Study questions on a binder for a DUF86 domain-containing protein

The target is a DUF86 domain-containing protein from Burkholderiaceae.

Target sequence: MSNKEPRLPEYLGHIIEAIDRIESYIGNMPEEDFKKNQLLIDAVIRNIEVVGEASNRIYKHHRAFHEAHPEVEWRGSYEMRNVVAHDYFKVDLDVVWEAVKNYLPAMKRAVRVLLLDFNDGEEDNQAERPAVPRPRI
Starting binder, the first incumbent: QPRYTEPEGFIIFGLYMEARRLLREEPGSERAREIAEEILEALEAVEAKLPPSMRRLIDYLRRRAQ

Folding the sequences together gives this model.
């Protein structure tokens, strides 16, 4: 069977990077300041789409892994993307804000654990391919 | 160390998103509606403890469930 699709750790890394970017953009900003800054909202939404797309590719190309790890709450990331894309005339900023404050940080922590476990489980192949850098935070 | 500096937030948001999914993606399913309504009732039982943004989300979805 050909393994032409991107490898699983790359998708996990994309999720972590997108969430890190969102956290960097928002910092300790109050909710009301976020909701008044359309450029920032658009940047956050774009990275939410990255998370959702990477999660979808894990579902599509690494289905067994996806099904083995329900603790990541993959479906939440799909739904966030659907909410922002579906209601263009009224983006639900309460969903976006709650995702940024509660869902995405928890998802990042779960994904980081899985990435570390994946790298440890690849000992027989570690020398022949680049290791995914261990995320920090 | 436990990973629940935000455990209620993660669980509550996840439950909200599941109820939302059931109501939007399975609209003709009576079973899906029953499950979504049970989730909403559980969220309403703790609603006073939730941040205002989460309470607004629950109110919105409740109206859509009618």
């Amino acid at each position: 069977m050909s393994n032409k699709e991107p490898r699983l750790p790359e998708y996990l890394g994309h999720i972590i990077e997108a969430i890190d970017r969102i956290e960097s953009y928002i910092g300790n900003m109050p909710e009301e300041d976020f909701k008044k800054n359309q450029l920032l909202i658009d940047a956050v939404i774009r990275n939410i789409e990255v998370v959702g797309e990477a999660s979808n590719r894990i579902y599509k190309h690494h289905r067994a892994f996806h099904e083995a790890h329900p603790e990541v709450e993959w479906r939440g990331s799909y739904e966030m993307r659907n909410v922002v894309a579906h209601d263009y005339f009224k983006v639900d900023l309460d969903v976006v804000w709650e995702a940024v404050k509660n869902y995405l940080p928890a998802m990042k922590r779960a994904v980081r654990v899985l990435l570390l476990d994946f790298n440890d489980g690849e000992e027989d192949n570690q020398a022949e391919r680049p290791a995914v850098p261990r995320p920090r935070i | 160390q436990p990973r629940y500096t935000e455990p209620e937030g993660f669980i509550i948001f996840g439950l909200y998103m599941e109820a939302r999914r059931l109501l939007r993606e399975e609209p003709g399913s009576e079973r899906a509606r029953e499950i979504a309504e049970e989730i909403l009732e559980a969220l309403e039982a703790v609603e006073a403890k939730l941040p205002p943004s989460m309470r607004r989300l629950i109110d919105y979805l409740r109206r859509r469930a009618q």

Every structure and binding outcome below is a computational estimate, not a measurement, so whether any of these designs really binds is unknown.

1. The variant carries two edits: P to E at position 7 and Y to R at position 60. With respect to the target, does it bind more tightly than the incumbent?
Result: Yes, tighter binding is predicted, and both edits are carried forward. Position 60 is on the binder's helix 3, where Y60 has no lasting contact with the target. R60 forms salt bridges with the target's D92 and D94. A positive charge facing two acids probably helps. Position 7, on helix 1, touches nothing steadily before or after, so its share is unknown.

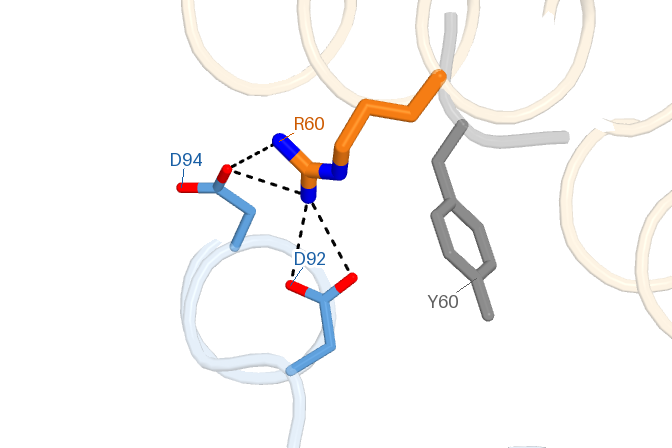
Close-up of Y to R at position 60 near target residues D92 and D94, with the old side chain gray, the new one orange and the target blue. The close-ups each come from a single predicted structure, whose polar contacts are dashed; the text counts only contacts that most of the models share.

2. Now R to M at position 20 is paired with M to Q at position 54. Hypothetically, would this make the binder worse at binding the target, or better?
Result: Worse, by prediction, so the incumbent stays. On helix 1, R20 only grazes the target's V83 and D92; on helix 3, M54 rests against the target's E98. The variant's pose is too uncertain to read new contacts from. M20 gives up a positive charge near an acid and Q54 is more polar than methionine, but the two effects can't be separated.

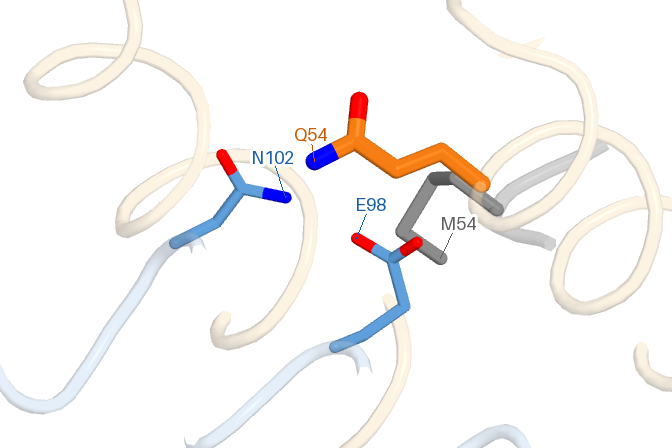
Close-up of M to Q at position 54, laid onto the earlier design's pose, with target residues E98 and N102.

3. Here E becomes D at position 6 and M becomes Q at position 54. Is the pair expected to increase the affinity of the binder for the target?
Result: No; a large decrease is expected, and neither edit is kept. In the incumbent, E6 on helix 1 makes a salt bridge with the target's R109, while M54 lies against E98. No dependable pose exists for the variant. D6 keeps the negative charge, so the loss of M54's greasy side chain may matter more, though this pairing can't prove it.

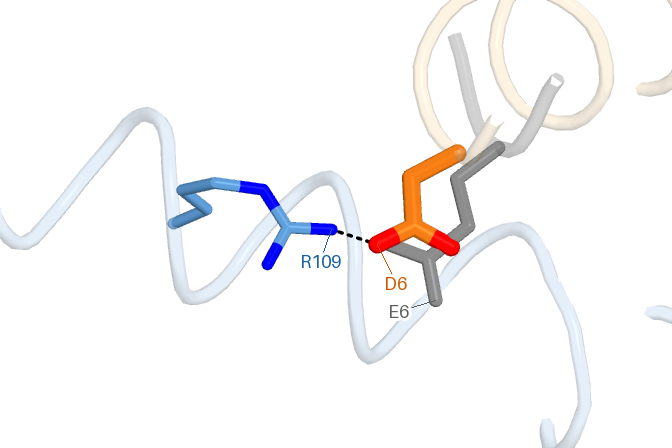
Close-up of E to D at position 6 beside target residue R109.

4. Two edits arrive together: G to Y at position 9 and R to K at position 60. Verdict?
Result: Beneficial, by prediction; both edits join the incumbent. G9, on helix 1, has only slight contact with the target's N102. Y9 hydrogen-bonds to E98 and covers N102 and Y103. K60 keeps the salt bridges to D92 and D94. The gain plausibly comes from the large aromatic side chain filling space that glycine leaves empty, but the edits were not tried apart. Nearby, R20 gains a salt bridge with D92, while R56 loses one with D94.

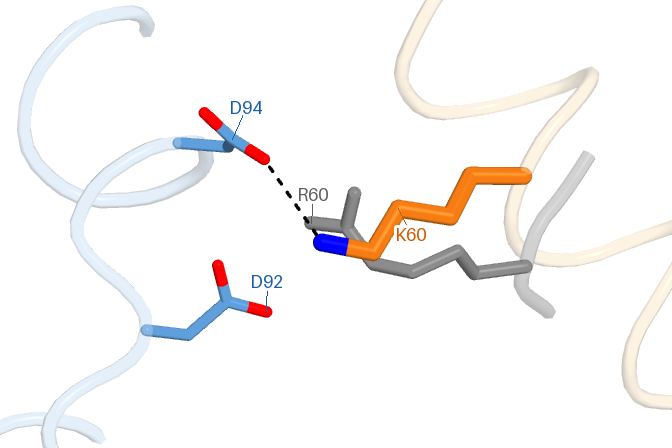
Close-up of R to K at position 60 with target residues D92 and D94.

5. Consider F to Q at position 10 together with K to R at position 60. Does this variant do anything to binding at all?
Result: Yes, it is predicted to weaken it greatly, and the incumbent is unchanged. F10 sits on helix 1 against the target's E71, E73, Y103, A106 and M107. K60 holds D92 and D94. The variant has no reliable pose. R60 would keep the positive charge, so suspicion falls on Q10, which lacks phenylalanine's aromatic ring.

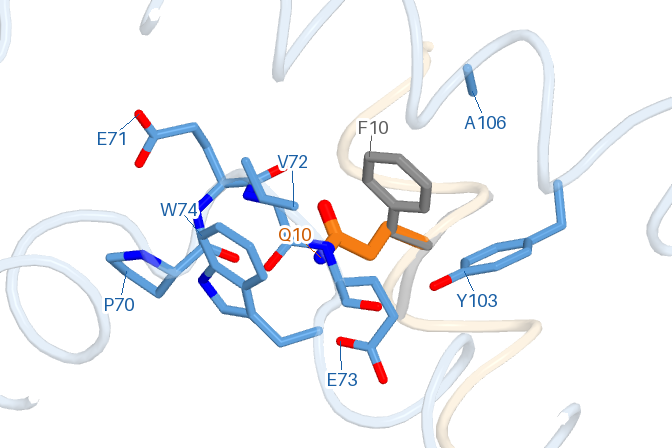
Close-up of F to Q at position 10, laid onto the earlier design's pose, with target residues E71, E73, Y103 and A106 among those drawn.

6. Think about F to Q at position 10 with M to Q at position 54. Worth it?
Result: Probably not; binding is predicted to fall sharply, and both edits are dropped. Each replaces a hydrophobic side chain that touches the target: F10 against the surface around Y103 and A106, M54 against E98. The model offers no trustworthy new contacts. Losing two hydrophobic contacts at once would fit the drop, but their shares can't be divided.

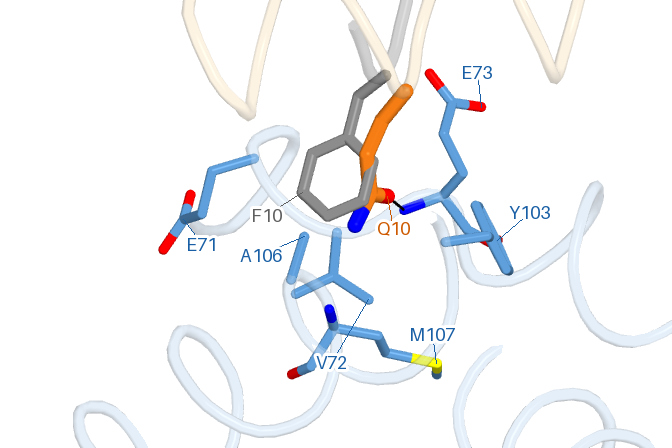
Close-up of F to Q at position 10 with target residues E71, E73, Y103, A106 and M107 among those drawn.

7. This variant has P to E at position 52 and M to Q at position 54. With respect to the target, does it bind more tightly than the incumbent?
Result: No; binding is predicted to be far weaker, so the incumbent holds. Both positions are on helix 3. P52 has no steady contact with the target, whereas M54 rests against E98. The new pose is unreliable. E52 adds a negative charge close in sequence to a residue that meets an acid, which may hurt, but so may the change at 54.

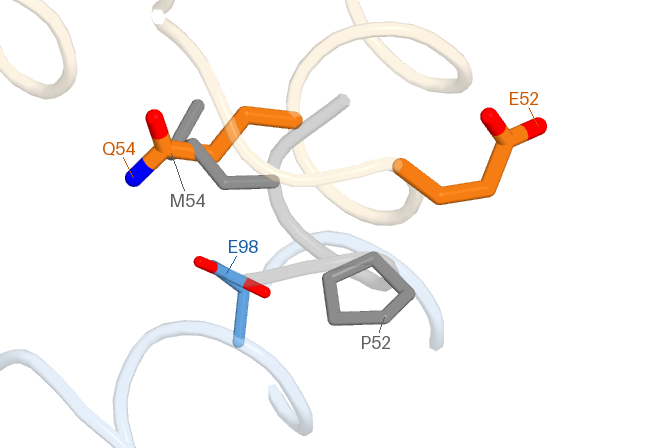
Close-up of P to E at position 52 and M to Q at position 54, with target residue E98.

8. G becomes L at position 14, and M becomes A at position 17. Hypothetically, would this make the binder worse at binding the target, or better?
Result: Worse, and by a large predicted margin; neither edit is carried forward. Both residues are on helix 1. M17 covers the target's E79, M80 and V95, but A17 only skims E79 and V83. L14 adds no more than light contact with E73, G76 and E79. Alanine is probably too small to replace methionine here. F13 also loses its contacts with G76 and E98, and E18 its salt bridge with R75.

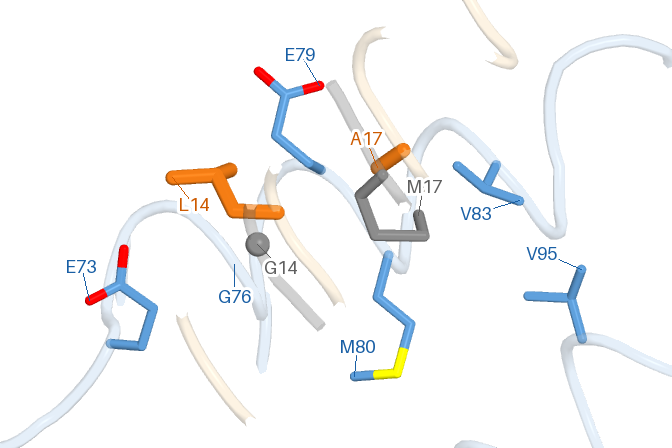
Close-up of G to L at position 14 and M to A at position 17, with target residues E73, G76, E79, M80, V83 and V95.

9. E to D at position 6 comes with K to R at position 60. Is the pair expected to increase the affinity of the binder for the target?
Result: Yes, a large increase is expected, and both edits enter the incumbent. Yet the listed contacts look the same. D6, like E6, touches A106 and forms a salt bridge with R109; R60, like K60, pairs with D92 and D94. Both edits conserve charge, which explains why the contacts survive but not why the predicted gain is so large.

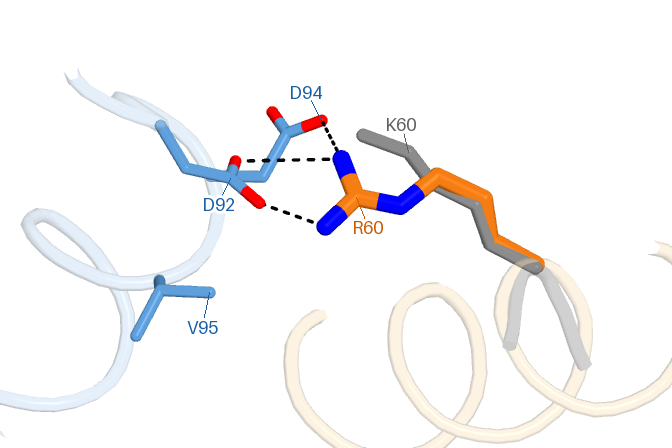
Close-up of K to R at position 60 with target residues D92, D94 and V95.

10. The edits are D to E at position 6 and R to Q at position 20. Verdict?
Result: Detrimental, with a large predicted loss; the incumbent keeps D6 and R20. E6 still touches A106 and pairs with R109. At position 20, however, the salt bridge to D92 disappears, and Q20 has only faint contact with V83, D92 and V95. Glutamine's lack of charge is a likely contributor. Salt bridges from R24 to D87 and from R56 to E31 are also lost, although R21 gains one with E79.

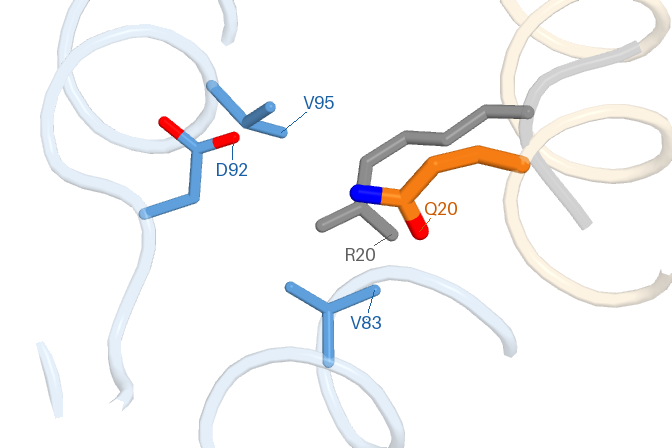
Close-up of R to Q at position 20 with target residues V83, D92 and V95.

11. Take F to Q at position 10 and R to M at position 20. Does this variant do anything to binding at all?
Result: Yes, it is predicted to weaken it greatly, so the incumbent remains. Q10 still lies against E73, Y103, A106 and M107, and its side chain hydrogen-bonds to the backbone of E71 and E73. M20 has no steady contact where R20 had a salt bridge with D92. Those new hydrogen bonds apparently don't repay the loss of an aromatic ring and a positive charge.

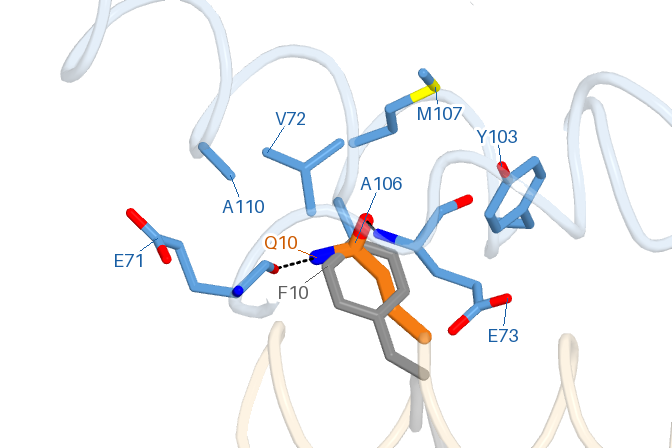
Close-up of F to Q at position 10 with target residues E71, E73, Y103, A106 and M107 among those drawn.

12. Against the present incumbent, F to Q at position 10 is joined by M to Q at position 54. Worth it?
Result: Probably not; a steep fall in binding is predicted, and neither edit is kept. F10 covers E71, E73, Y103, A106 and M107. M54 touches E98, and its backbone also hydrogen-bonds to that residue. The variant's pose can't be trusted. Both edits swap a hydrophobic side chain for a polar one, a plausible shared cause.

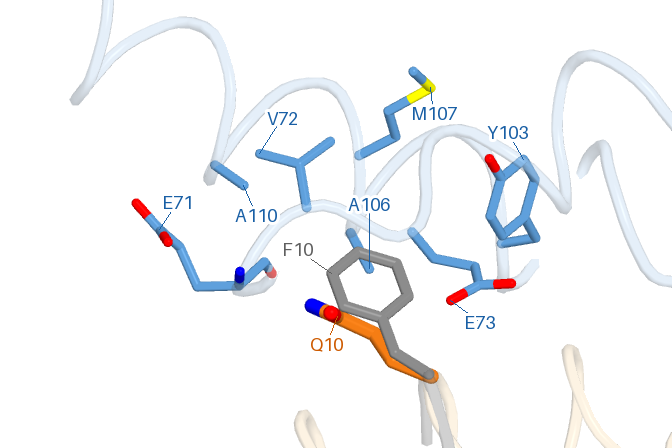
Close-up of F to Q at position 10, laid onto the earlier design's pose, with target residues E71, E73, Y103, A106 and M107 among those drawn.

13. Y goes to G at position 9, and R to M at position 20. With respect to the target, does this variant bind more tightly than the incumbent?
Result: No; much weaker binding is predicted, and the incumbent stands. Y9 hydrogen-bonds to E98 and rests on N102 and Y103, while R20 pairs with D92 and touches V95. No solid pose shows what replaces these contacts. Glycine has no side chain to fill tyrosine's place and methionine has no charge for D92, so either edit could contribute.

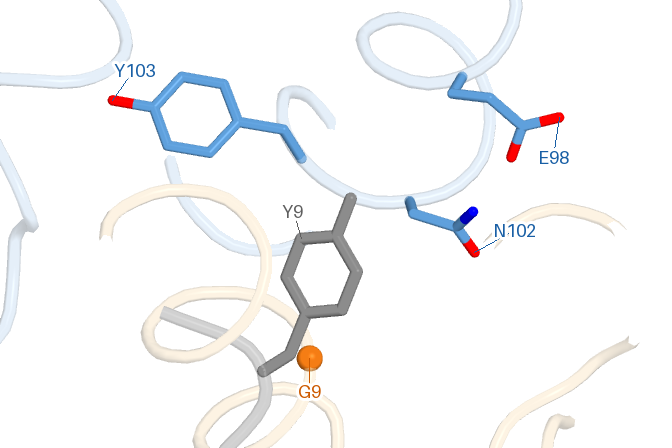
Close-up of Y to G at position 9 with target residues E98, N102 and Y103.

14. F to Q at position 10 is combined with K to R at position 49. Hypothetically, would this make the binder worse at binding the target, or better?
Result: Worse, by a wide predicted margin; the incumbent is retained. Position 49, on helix 2, has no steady target contact with either residue, and its charge is conserved. Q10 keeps touching E73, Y103, A106 and M107 and hydrogen-bonds to the backbone of E71. The likelier culprit is therefore the lost aromatic ring at position 10. R56 also loses its salt bridge with E31.

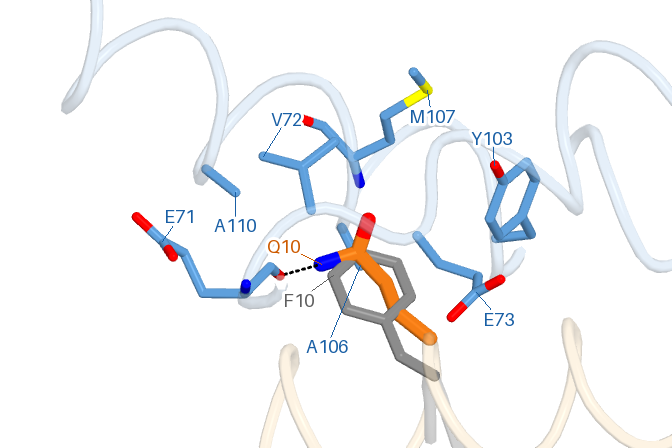
Close-up of F to Q at position 10 with target residues E71, E73, Y103, A106 and M107 among those drawn.

15. This time F to Q at position 10 accompanies R to E at position 31. Is the pair expected to increase the affinity of the binder for the target?
Result: No; a large decrease is expected, and both edits are discarded. R31, on helix 2, has no steady contact with the target, while F10 touches five target residues. The variant lacks a dependable pose. The loss of F10's hydrophobic ring is the simpler suspect, but reversing the charge at position 31 could also matter.

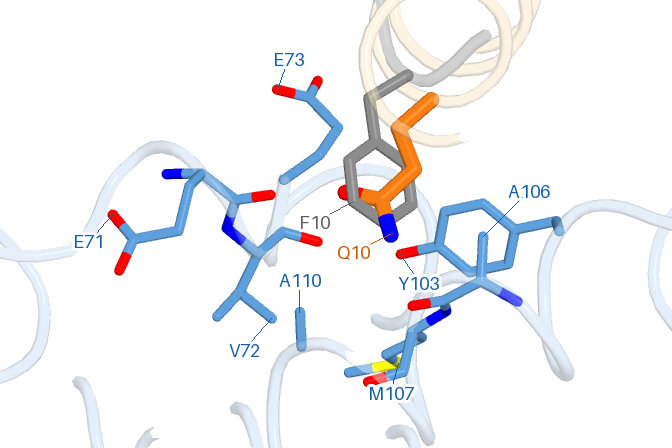
Close-up of F to Q at position 10 with target residues E71, E73, Y103, A106 and M107 among those drawn.

16. The edits are D to Q at position 6 and F to S at position 13. Verdict?
Result: Detrimental, with a large predicted loss, so the incumbent is unchanged. D6 pairs with R109 and touches A106. F13, also on helix 1, lies against G76, M80 and Y103. The new pose is unreliable. Q6 has no charge to offer R109, and S13 is small and polar where a large aromatic had been; either could account for the drop.

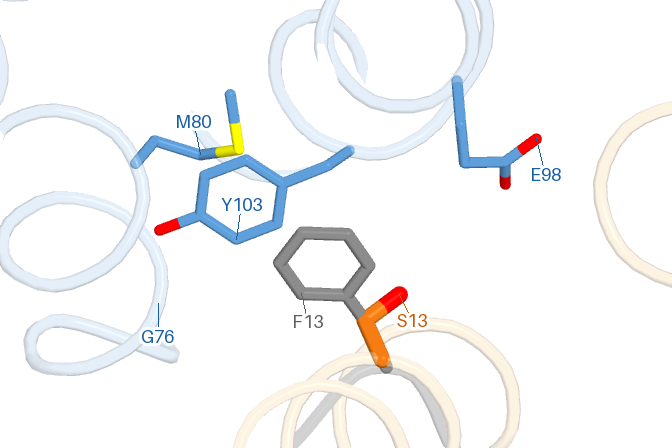
Close-up of F to S at position 13, laid onto the earlier design's pose, with target residues G76, M80, E98 and Y103.

17. Y becomes F at position 9 while F becomes R at position 13. Does this variant do anything to binding at all?
Result: Yes, it is predicted to weaken it greatly, and the incumbent keeps Y9 and F13. F9 would retain an aromatic ring but not the hydroxyl group of Y9, which hydrogen-bonds to E98. R13 would put a positive charge where F13 meets G76, M80 and Y103. That second change looks the harsher, but without a sound pose or separate tests this is only a guess.

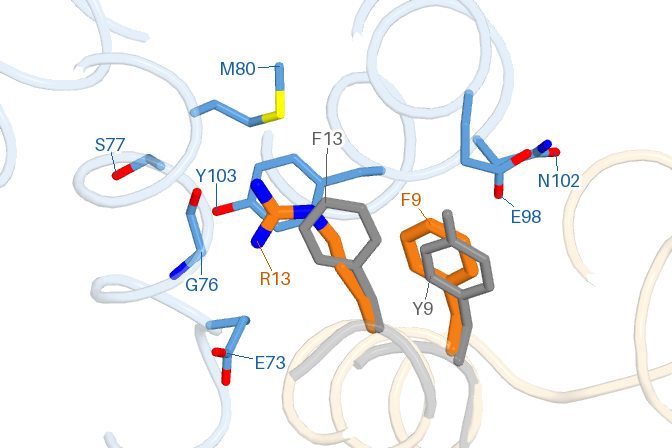
Close-up of Y to F at position 9 and F to R at position 13, laid onto the earlier design's pose, with target residues G76, M80, E98, N102 and Y103 among those drawn.

18. Finally, Y to H at position 9 is paired with R to A at position 24. Worth it?
Result: Probably not; binding is predicted to drop sharply, and neither edit is adopted. H9 retains only a light touch on N102, losing the hydrogen bond to E98 and the contact with Y103. A24, on helix 1, has no steady contact, whereas R24 pairs with D87. Alanine's missing charge and histidine's smaller side chain may both contribute. New contacts from F13 and Y16 with V95 don't rescue the prediction.

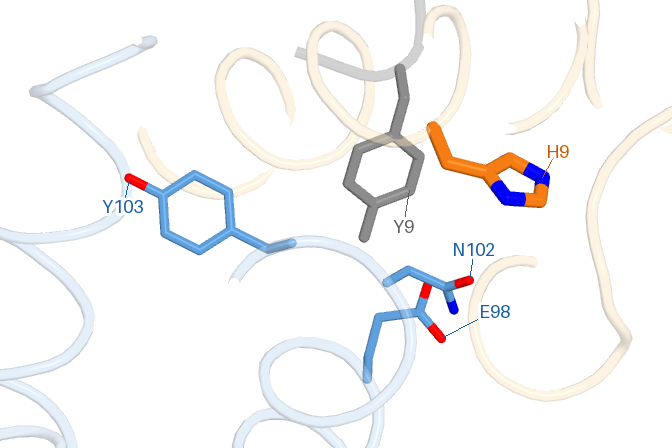
Close-up of Y to H at position 9 with target residues E98, N102 and Y103.

The overall best is the incumbent set by variant 9. It differs from the starting design by D6, E7, Y9 and R60, and is predicted to bind far better.

Final binder sequence: QPRYTDEEYFIIFGLYMEARRLLREEPGSERAREIAEEILEALEAVEAKLPPSMRRLIDRLRRRAQ

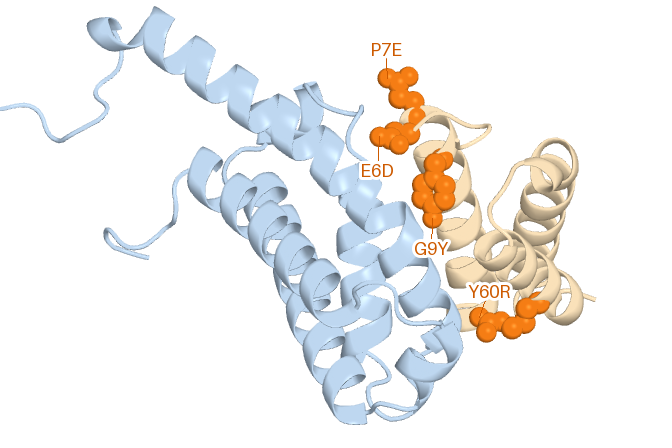
The whole final complex, with the target pale blue, the binder pale orange and the side chains that differ from the start shown as orange spheres.

What does this target want from a binder? The predictions favor a helix 1 with large hydrophobic or aromatic side chains at its center: Y9 near E98, N102 and Y103; F10 near E73, Y103 and A106; F13 near G76, M80 and Y103; and M17 near E79 and V95. Around them, charge should oppose charge. An acid at position 6 suits R109, while arginines at 20 and 24 suit D92 and D87. On helix 3, arginine or lysine at 60 can reach D92 and D94, and M54 is best left beside E98.

Avoid glutamine at 10 or 54, uncharged residues at 20, and small, polar or charged replacements at 13. Every variant with one of these is predicted to lose binding. All the edits came in pairs, however, so no single position's share is proven. The case is strongest at F10, which fails with five different partners, two of them at positions without steady target contact.